The starting design is a 79-residue helical minibinder, modelled against the transcriptional regulator TtgR of Pseudomonas putida.

Target sequence: MVRRTKEEAQETRAQIIEAAERAFYKRGVARTTLADIAELAGVTRGAIYWHFNNKAELVQALLDSLHETHDHLARASESEDEVDPLGCMRKLLLQVFNELVLDARTRRINEILHHKCEFTDDMCEIRQQRQSAVLDCHKGITLALANAVRRGQLPGELDAERAAVAMFAYVDGLIRRWLLLPDSVDLLGDVEKWVDTGLDMLRLSPALRK

Starting binder sequence: MRFRRYESGTFEGDDFRRLREYLRRGGEDIRALFDQIIEEIASGLDEEDRREFMEYVRNQDIDRFLEDLREDIREELRR

The two are predicted to dock like this:
Amino acid sequence: MVRRTKEEAQETRAQIIEAAERAFYKRGVARTTLADIAELAGVTRGAIYWHFNNKAELVQALLDSLHETHDHLARASESEDEVDPLGCMRKLLLQVFNELVLDARTRRINEILHHKCEFTDDMCEIRQQRQSAVLDCHKGITLALANAVRRGQLPGELDAERAAVAMFAYVDGLIRRWLLLPDSVDLLGDVEKWVDTGLDMLRLSPALRK
Amino acid sequence: MRFRRYESGTFEGDDFRRLREYLRRGGEDIRALFDQIIEEIASGLDEEDRREFMEYVRNQDIDRFLEDLREDIREELRR
Repeated sequence: MVRRTKEEAQETRAQIIEAAERAFYKRGVARTTLADIAELAGVTRGAIYWHFNNKAELVQALLDSLHETHDHLARASESEDEVDPLGCMRKLLLQVFNELVLDARTRRINEILHHKCEFTDDMCEIRQQRQSAVLDCHKGITLALANAVRRGQLPGELDAERAAVAMFAYVDGLIRRWLLLPDSVDLLGDVEKWVDTGLDMLRLSPALRK
Repeated sequence: MRFRRYESGTFEGDDFRRLREYLRRGGEDIRALFDQIIEEIASGLDEEDRREFMEYVRNQDIDRFLEDLREDIREELRR
């Protein structure tokens, strides 16, 4: 009987995630099996199920790794104690766009999530987990916007739910555009303009007010 | 991109997150919950994957795994 330490389990999990990223990037999520990932990682298929129930959890693990460096800004924007929630949101968005352009791993994971994660069945676990991730993000944005309204940084009449949808759509659309046509948007050189356009939409659009 | 904090520190699948929450609430019969989770995972697998998964589970030191989870939660709650 082989005993595994906590450190060995961490290494195995990381190996699986790295293998999944490579496999998903090459073949797409739908065409990659857990067996493919196990082989690439050098682990048994049983080991994968100890760490991940399905491919959707692997997709979520890739998404979580993107958020690790931004987590403090997201938490700050969502806290009622934060005196500058809109400033925290601005810093977060600047970091998101800068890392997308400058970090190859961030770029690969975004490519997987936006272009290589097709839904082939309405009841598939991948679709459900992607939906849950969007709803969790929506909740976070809504909290941050409510905090910014409370601090007088955004109009008191802001429809926070509609505004959260609009902001998510704007950011998501820019990411998709840049991944498909990187030369059509100077996302790094004009990063402040792109971020401030989204924030000005929140400040100035009467259509986002109740 | 994400505007919400992900829950960090898990080295196991999402079903084992239920074990951590059970421990946070002061649960004492974690082995029963563990066994239930293993059966839930196995029931969703085809025959070949189920066999390989159950073999992997049999090769784990379950008592040590569960005690490591307890220690993680004790350390977390001291903060």

Every structure and every effect on binding described here comes from computation, not experiment.

The binder gathers Phe16, Phe34, Tyr56, Val57, Gln60, Ile62 and Phe65 around the target's Trp50. Its Leu45, Asp49 and Phe53 meet target Tyr49, while its Glu48 and Asp49 form salt bridges with target Arg45. The binder's N-terminal loop also reaches the target, making backbone hydrogen bonds to His51 there.

## Phe3 to Arg

Binder Phe3, in the N-terminal loop, only grazes target Ala74 and Glu78. With Arg in its place, the complex is predicted to be about as stable as before. In a shifted pose, Arg3 lies against target Asp64 and His67 and pairs with Asp71. Binder Glu48 loses its salt bridge to target Arg45, so gains and losses may cancel.

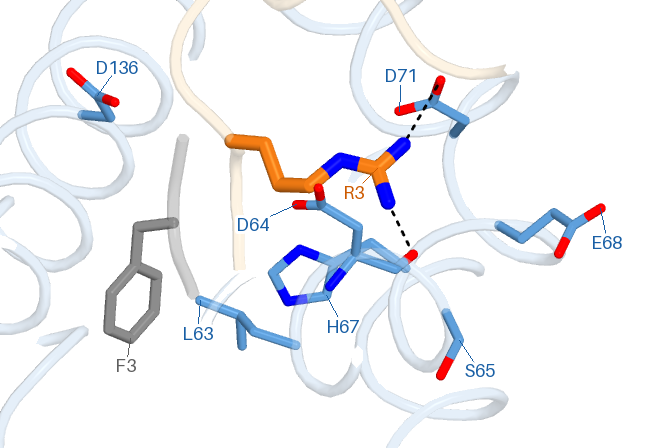
Phe3 to Arg near target Asp64, His67 and Asp71, with the old side chain gray, the new one orange and target residues blue. Throughout, dashed lines are the polar contacts of just the one model drawn; the text follows the consensus of the predictions, so the two can differ.

## Arg58 to Ile

Arg58, on the binder's third helix, brushes target Met1. The predicted outcome for Ile, compared with the starting design, is a loss. The mutant cannot be placed reliably, so contacts offer no explanation.

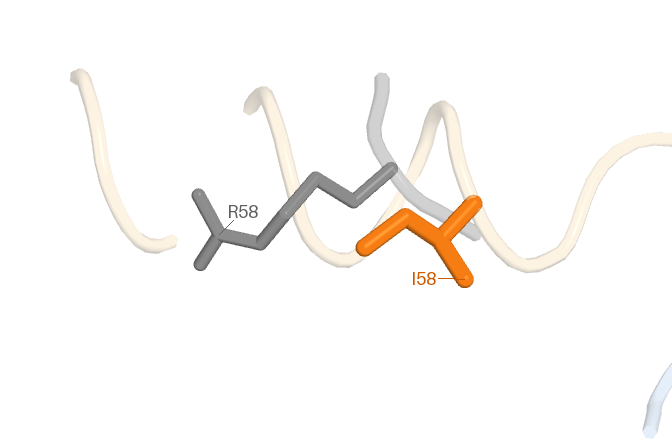
Arg58 to Ile, with no target residue close enough to draw.

## Arg58 to Phe

The same binder arginine, at the fringe of target Met1, now becomes aromatic. Predicted engagement remains steady, though the pose is again uncertain. Phe suits a helix better than branched Ile does, which might account for the difference.

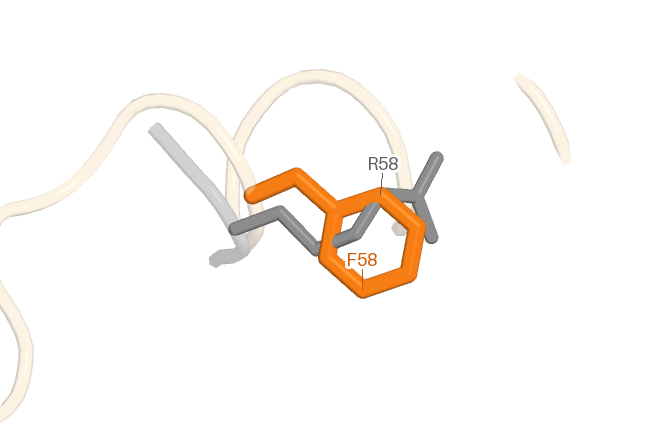
Arg58 to Phe, with no target residue nearby.

## Thr10 to Trp

Thr10, in the binder's loop, makes glancing contact with target Arg13. For Trp, the computed call is weaker binding. No dependable pose emerges, so any difficulty in accommodating the bulky ring is conjecture.

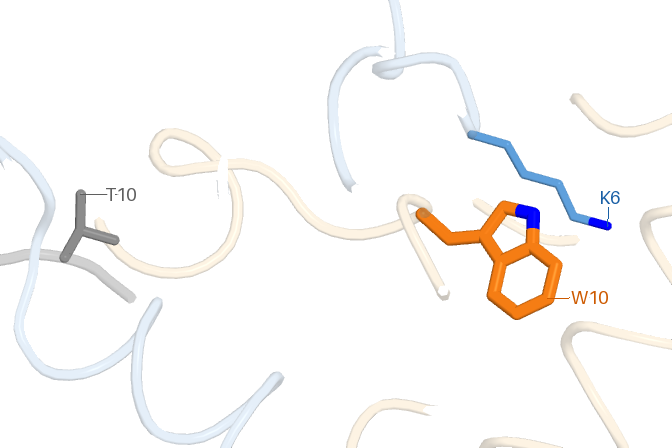
Thr10 to Trp, shown with target Lys6.

## Arg4 to Val and Glu12 to Asn

In the binder's loop, Arg4 rests on target Asp136, and Glu12 skims target Arg13, Trp50 and His51. Swap in Val and Asn, and the mutant is expected to bind much like the starting design. The pose shifts, and Asn12 hydrogen-bonds to target Asn53 and the Trp50 backbone. Val4 finds no lasting partner and binder Phe11 trades its original contacts for target Trp50, perhaps offsetting those bonds.

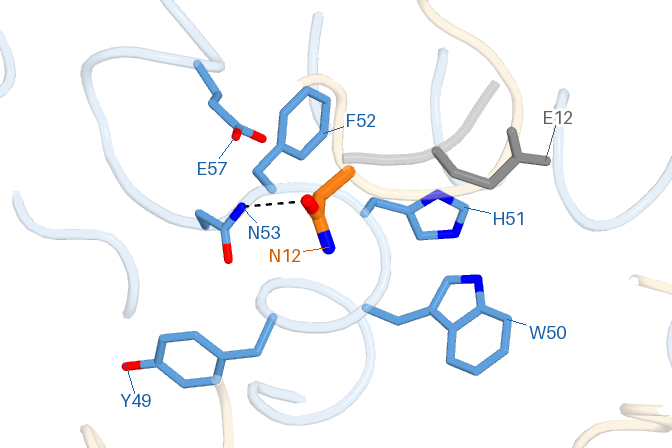
Glu12 to Asn beside target Trp50, Phe52 and Asn53.

## Asp15 to Arg

Asp15, on the binder's first helix, hydrogen-bonds to target Asn53. If the binder acquires Arg here, the complex is predicted to be far more stable. The pose adjusts, and Arg15 keeps the Asn53 bond while adding hydrogen bonds to the backbone of target Tyr49 and Phe52. The likely reason is that long arginine can donate to backbone carbonyls, which aspartate cannot. This mutant becomes the best design so far.

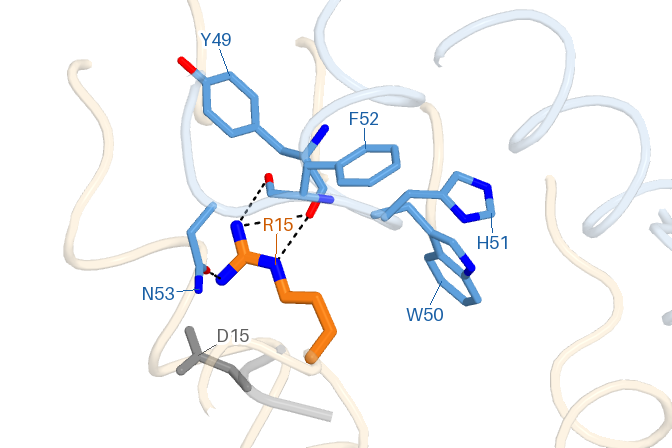
Asp15 to Arg alongside target Tyr49, Phe52 and Asn53.

## Asn59 to Glu

Asn59, on the binder's third helix, lightly touches target Met1, Val2 and Arg3. Against the best design so far, the computed outcome for Glu is a slight gain, and the mutation is carried forward. Glu59 has no persistent contact to explain it. Elsewhere, binder Phe53 meets target Trp50, and binder Arg2 and Phe3 meet target Leu63 and Leu93, respectively.

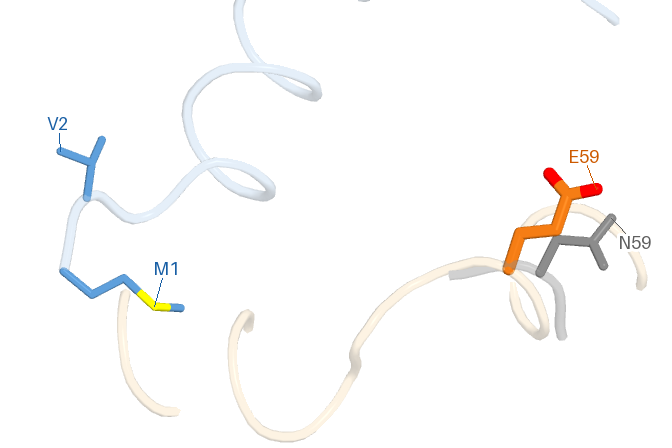
Asn59 to Glu with target Met1 and Val2.

## Phe16 to Ala

Phe16, on the binder's first helix, lies against target Trp50. With Ala, engagement is predicted to fade. The small side chain holds no steady contact and the binder shifts, suggesting that the ring is needed to help enclose the tryptophan.

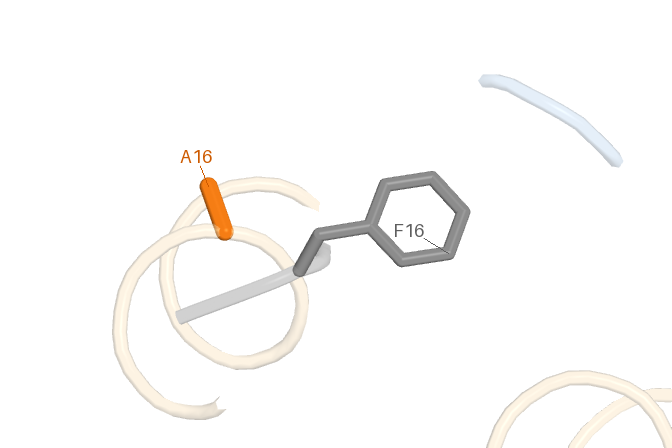
Phe16 to Ala, with no target residue within drawing range.

## Arg4 to His and Asp61 to Leu

Binder Arg4 now forms a salt bridge with target Asp71 and touches Ala74, while Asp61, in a later binder loop, has no regular partner. The prediction for His and Leu together is much weaker binding. No reliable pose is available. Losing the salt bridge could contribute, but neither mutation can be singled out.

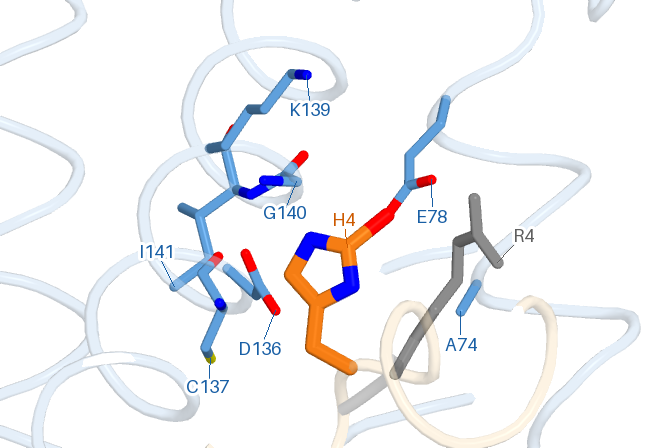
Arg4 to His near target Ala74, Glu78 and Asp136.

## Phe11 to Lys and Phe65 to Met

The binder's loop residue Phe11 contacts target Glu57, Gln60 and Gln129, and Phe65, on its fourth helix, contacts target Trp50. Put in Lys and Met, and the result is a weaker predicted binder. The pose moves, leaving Lys11 without a stable contact, while Met65 still reaches the tryptophan. The loss of either aromatic ring could be responsible.

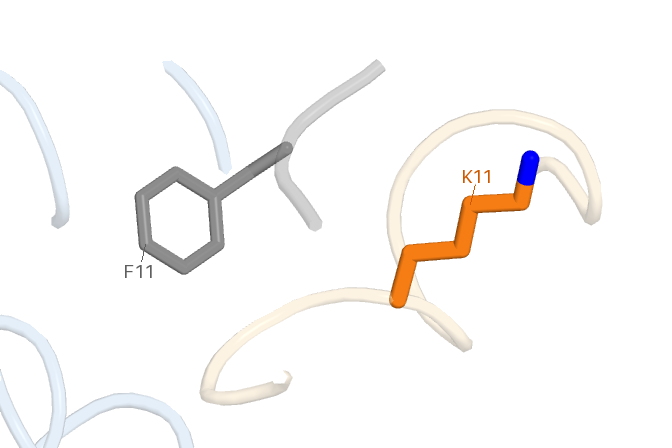
Phe11 to Lys, with no target residue close by.

## Phe3 to Ile and Gly13 to Asn

In the binder's loop, Phe3 now sits among target Leu92, Leu93, Cys137 and Ile141, and Gly13 just reaches target Glu57. With Ile and Asn, modelled stability is about the same. Ile3 settles against target His67, His70 and Val96, and Asn13 against target Glu57. The loop seems to exchange one set of contacts for a comparable one.

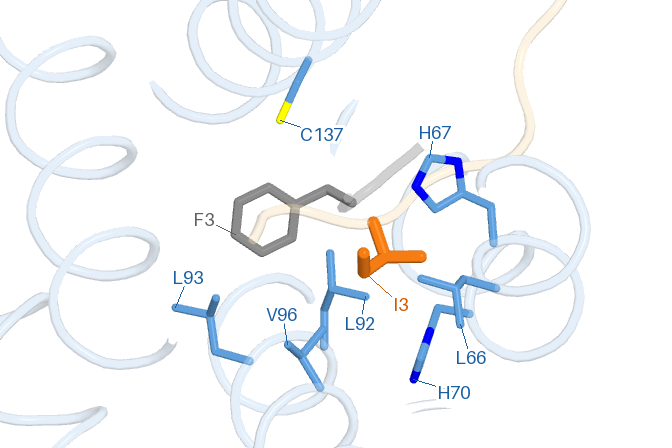
Phe3 to Ile among target His67, His70 and Val96.

## Met1 to Ser and Phe11 to Ser

Binder Met1 touches target Cys137, Phe168 and Val171, and binder Phe11 touches target Glu57, Gln60 and Gln129. The predicted outcome of turning both into Ser is a wash. In an altered pose, the Ser1 backbone bonds to target His67 and Ser11 makes only faint contact. A new salt bridge from binder Arg2 to target Asp172 may help compensate.

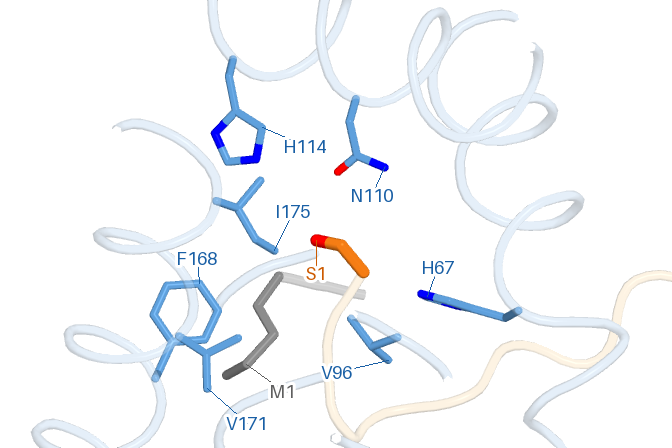
Met1 to Ser near target His67, Phe168 and Val171.

## Phe3 to Arg in the current design

This mutation returns with Arg15 and Glu59 in the binder, where Phe3 occupies the hydrophobic patch around target Leu92. Engagement is expected to hold level. The binder repositions, and Arg3 meets target Ala74 and forms a salt bridge with Glu78. Binder Met1 takes over contact with target Leu92, again suggesting an adaptable loop.

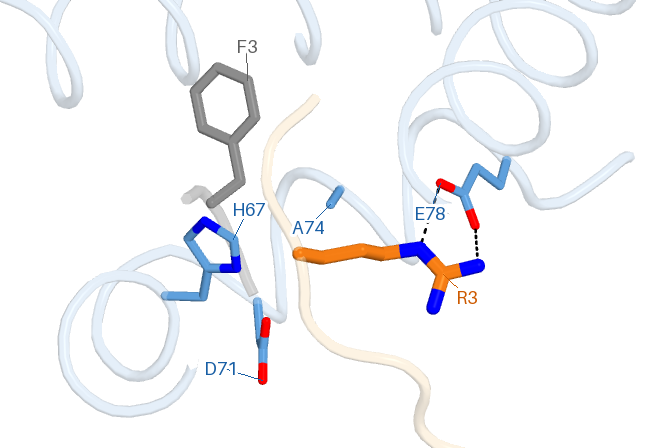
Phe3 to Arg with target His67, Ala74 and Glu78.

## Arg4 to Ser and Tyr56 to Asn

Binder Arg4 pairs with target Asp71, and Tyr56, on the binder's third helix, covers target Gly46, Ala47 and Trp50. For Ser and Asn together, the computed call is weakened binding. In the shifted pose, Ser4 hydrogen-bonds to target Glu78, and Asn56 no longer reaches target Trp50. The missing salt bridge, the missing aromatic contact or both may matter.

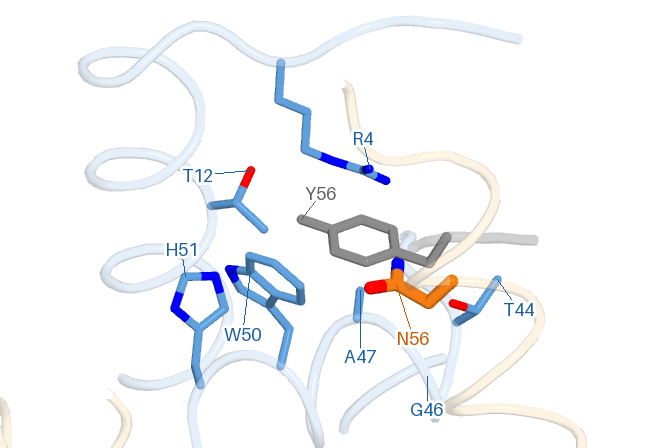
Tyr56 to Asn beside target Gly46, Ala47 and Trp50.

## Arg2 to Ile

Arg2, in the binder's loop, leans on target Leu63 and His67. Swap in Ile, and predicted binding ends up about where it was. Ile2 finds hydrophobic partners in target Val96, Val171 and Ile175, while binder Met1 assumes the arginine's former contacts. Losses elsewhere, including binder Phe53 against target Trp50, may balance these gains.

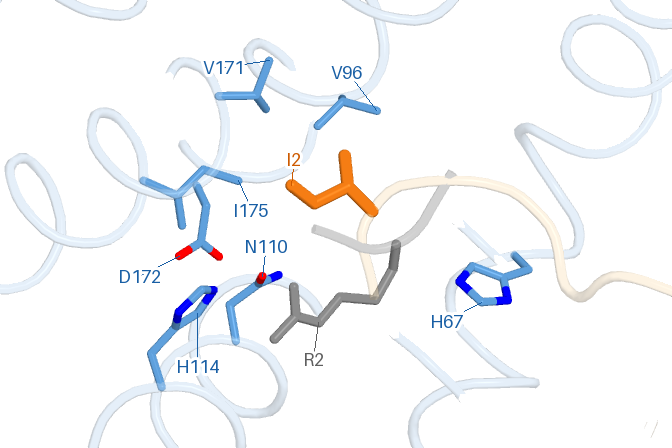
Arg2 to Ile among target Val96, Val171 and Ile175.

## Thr10 to Glu

Binder Thr10 now grazes target Asp136. Given Glu here, the complex is predicted to stay about as stable. The pose changes and Glu10 has no lasting partner, so its charge probably adds little.

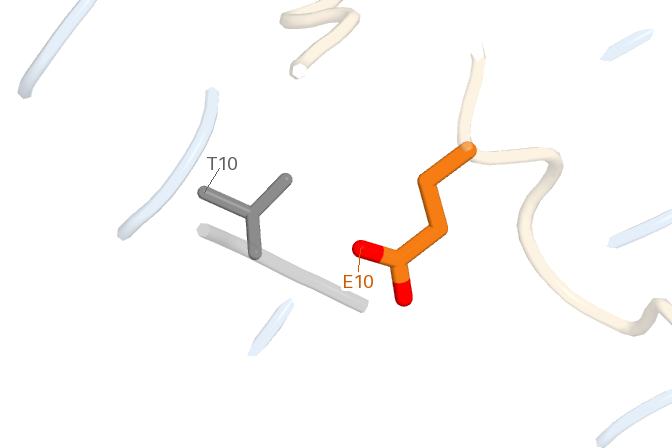
Thr10 to Glu, with no target residue near enough to show.

## Arg15 to Phe

Binder Arg15 hydrogen-bonds to target Asn53 and the backbone of Tyr49 and Phe52. Compared with the best design so far, the predicted outcome for Phe is a large loss. Phe15 makes no steady contact, and the binder shifts. As both Asp and Phe fare far worse than Arg, the position appears to need a long hydrogen-bond donor, and bulk alone is no substitute.

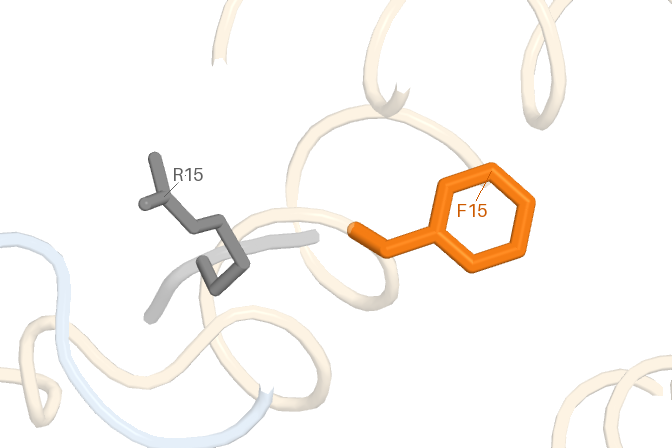
Arg15 to Phe, with no target residue in range.

## Phe3 to Arg and Glu12 to Thr

Binder Phe3 lies in the patch around target Leu92 and Leu93, while binder Glu12 has no consistent contact. With Arg and Thr, predicted engagement strengthens, and both mutations are carried forward. Arg3 only brushes target Asp71, and Thr12 target Arg13. The benefit may come from the changed pose, in which binder Phe11 returns to target Lys6 and Gln10, and binder Asp68 bonds to the Lys6 backbone. Arg3 alone is neutral in the same design, which points to Thr12 or the combination.

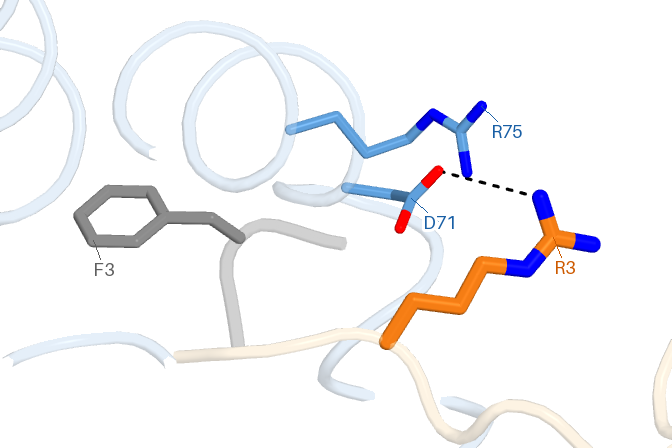
Phe3 to Arg near target Asp71 and Arg75.

## Ser8 to Tyr

Ser8, in the binder's loop, sits against target Asp64. Introduce Tyr, and the mutant is expected to bind more weakly. Tyr8 only skims target Arg75, and binder Phe11 leaves target Lys6 and Gln10 as the pose moves. The larger ring may not fit the previous loop arrangement.

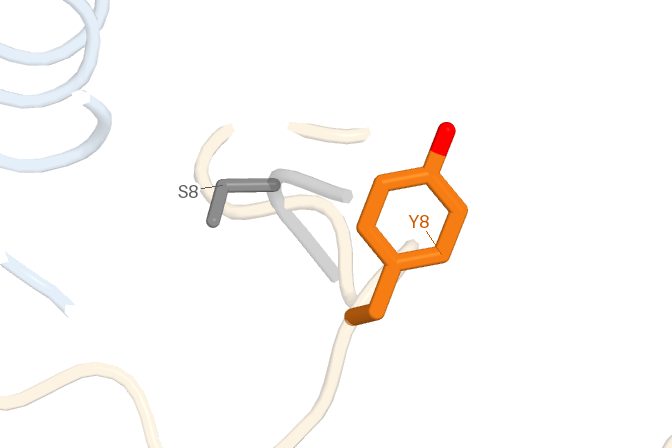
Ser8 to Tyr, with no target residue close enough to appear.

## The resulting design and what the target favors

The best design overall carries Phe3 to Arg, Glu12 to Thr, Asp15 to Arg and Asn59 to Glu. It is predicted to bind far better than the starting design, with moderate confidence in the modelled interface.

Final binder sequence: MRRRRYESGTFTGDRFRRLREYLRRGGEDIRALFDQIIEEIASGLDEEDRREFMEYVREQDIDRFLEDLREDIREELRR

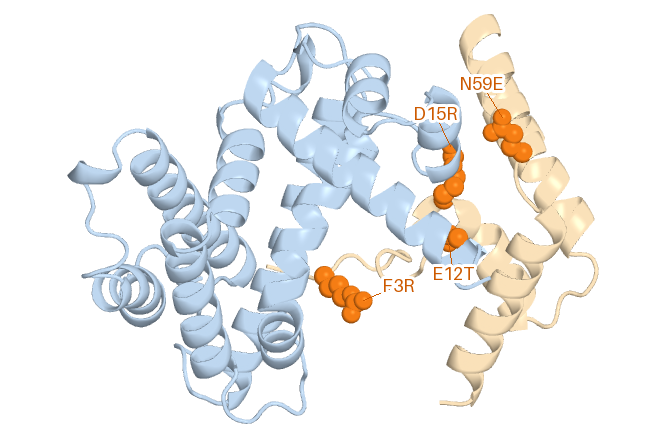
The whole final complex, with the target pale blue, the binder pale orange and side chains that differ from the start as orange spheres.

The predictions favor a largely hydrophobic cradle for target Trp50, built from binder Phe16, Phe34, Phe53, Tyr56, Val57, Ile62 and Phe65. The evidence for a large side chain is clearest at position 16, since positions 56 and 65 change only in double mutants. Beside the cradle, they strongly favor Arg at binder position 15, bonding to target Asn53 and the backbone of Tyr49, Trp50 and Phe52.

Acidic binder residues complete the modelled interface, although their importance is untested: Glu48, Asp49 and Glu52 pair with target Arg45, and binder Asp72 with target Lys6. The binder's first three positions tolerate varied chemistry and readily change partners, so a new contact there is a poor guide to predicted affinity. The predictions favor keeping Ser over Tyr at position 8, avoiding Trp at 10 and Ile at 58, and not combining His4 with Leu61. Above all, they favor preserving Arg15 and the aromatic rings around the target's Trp50.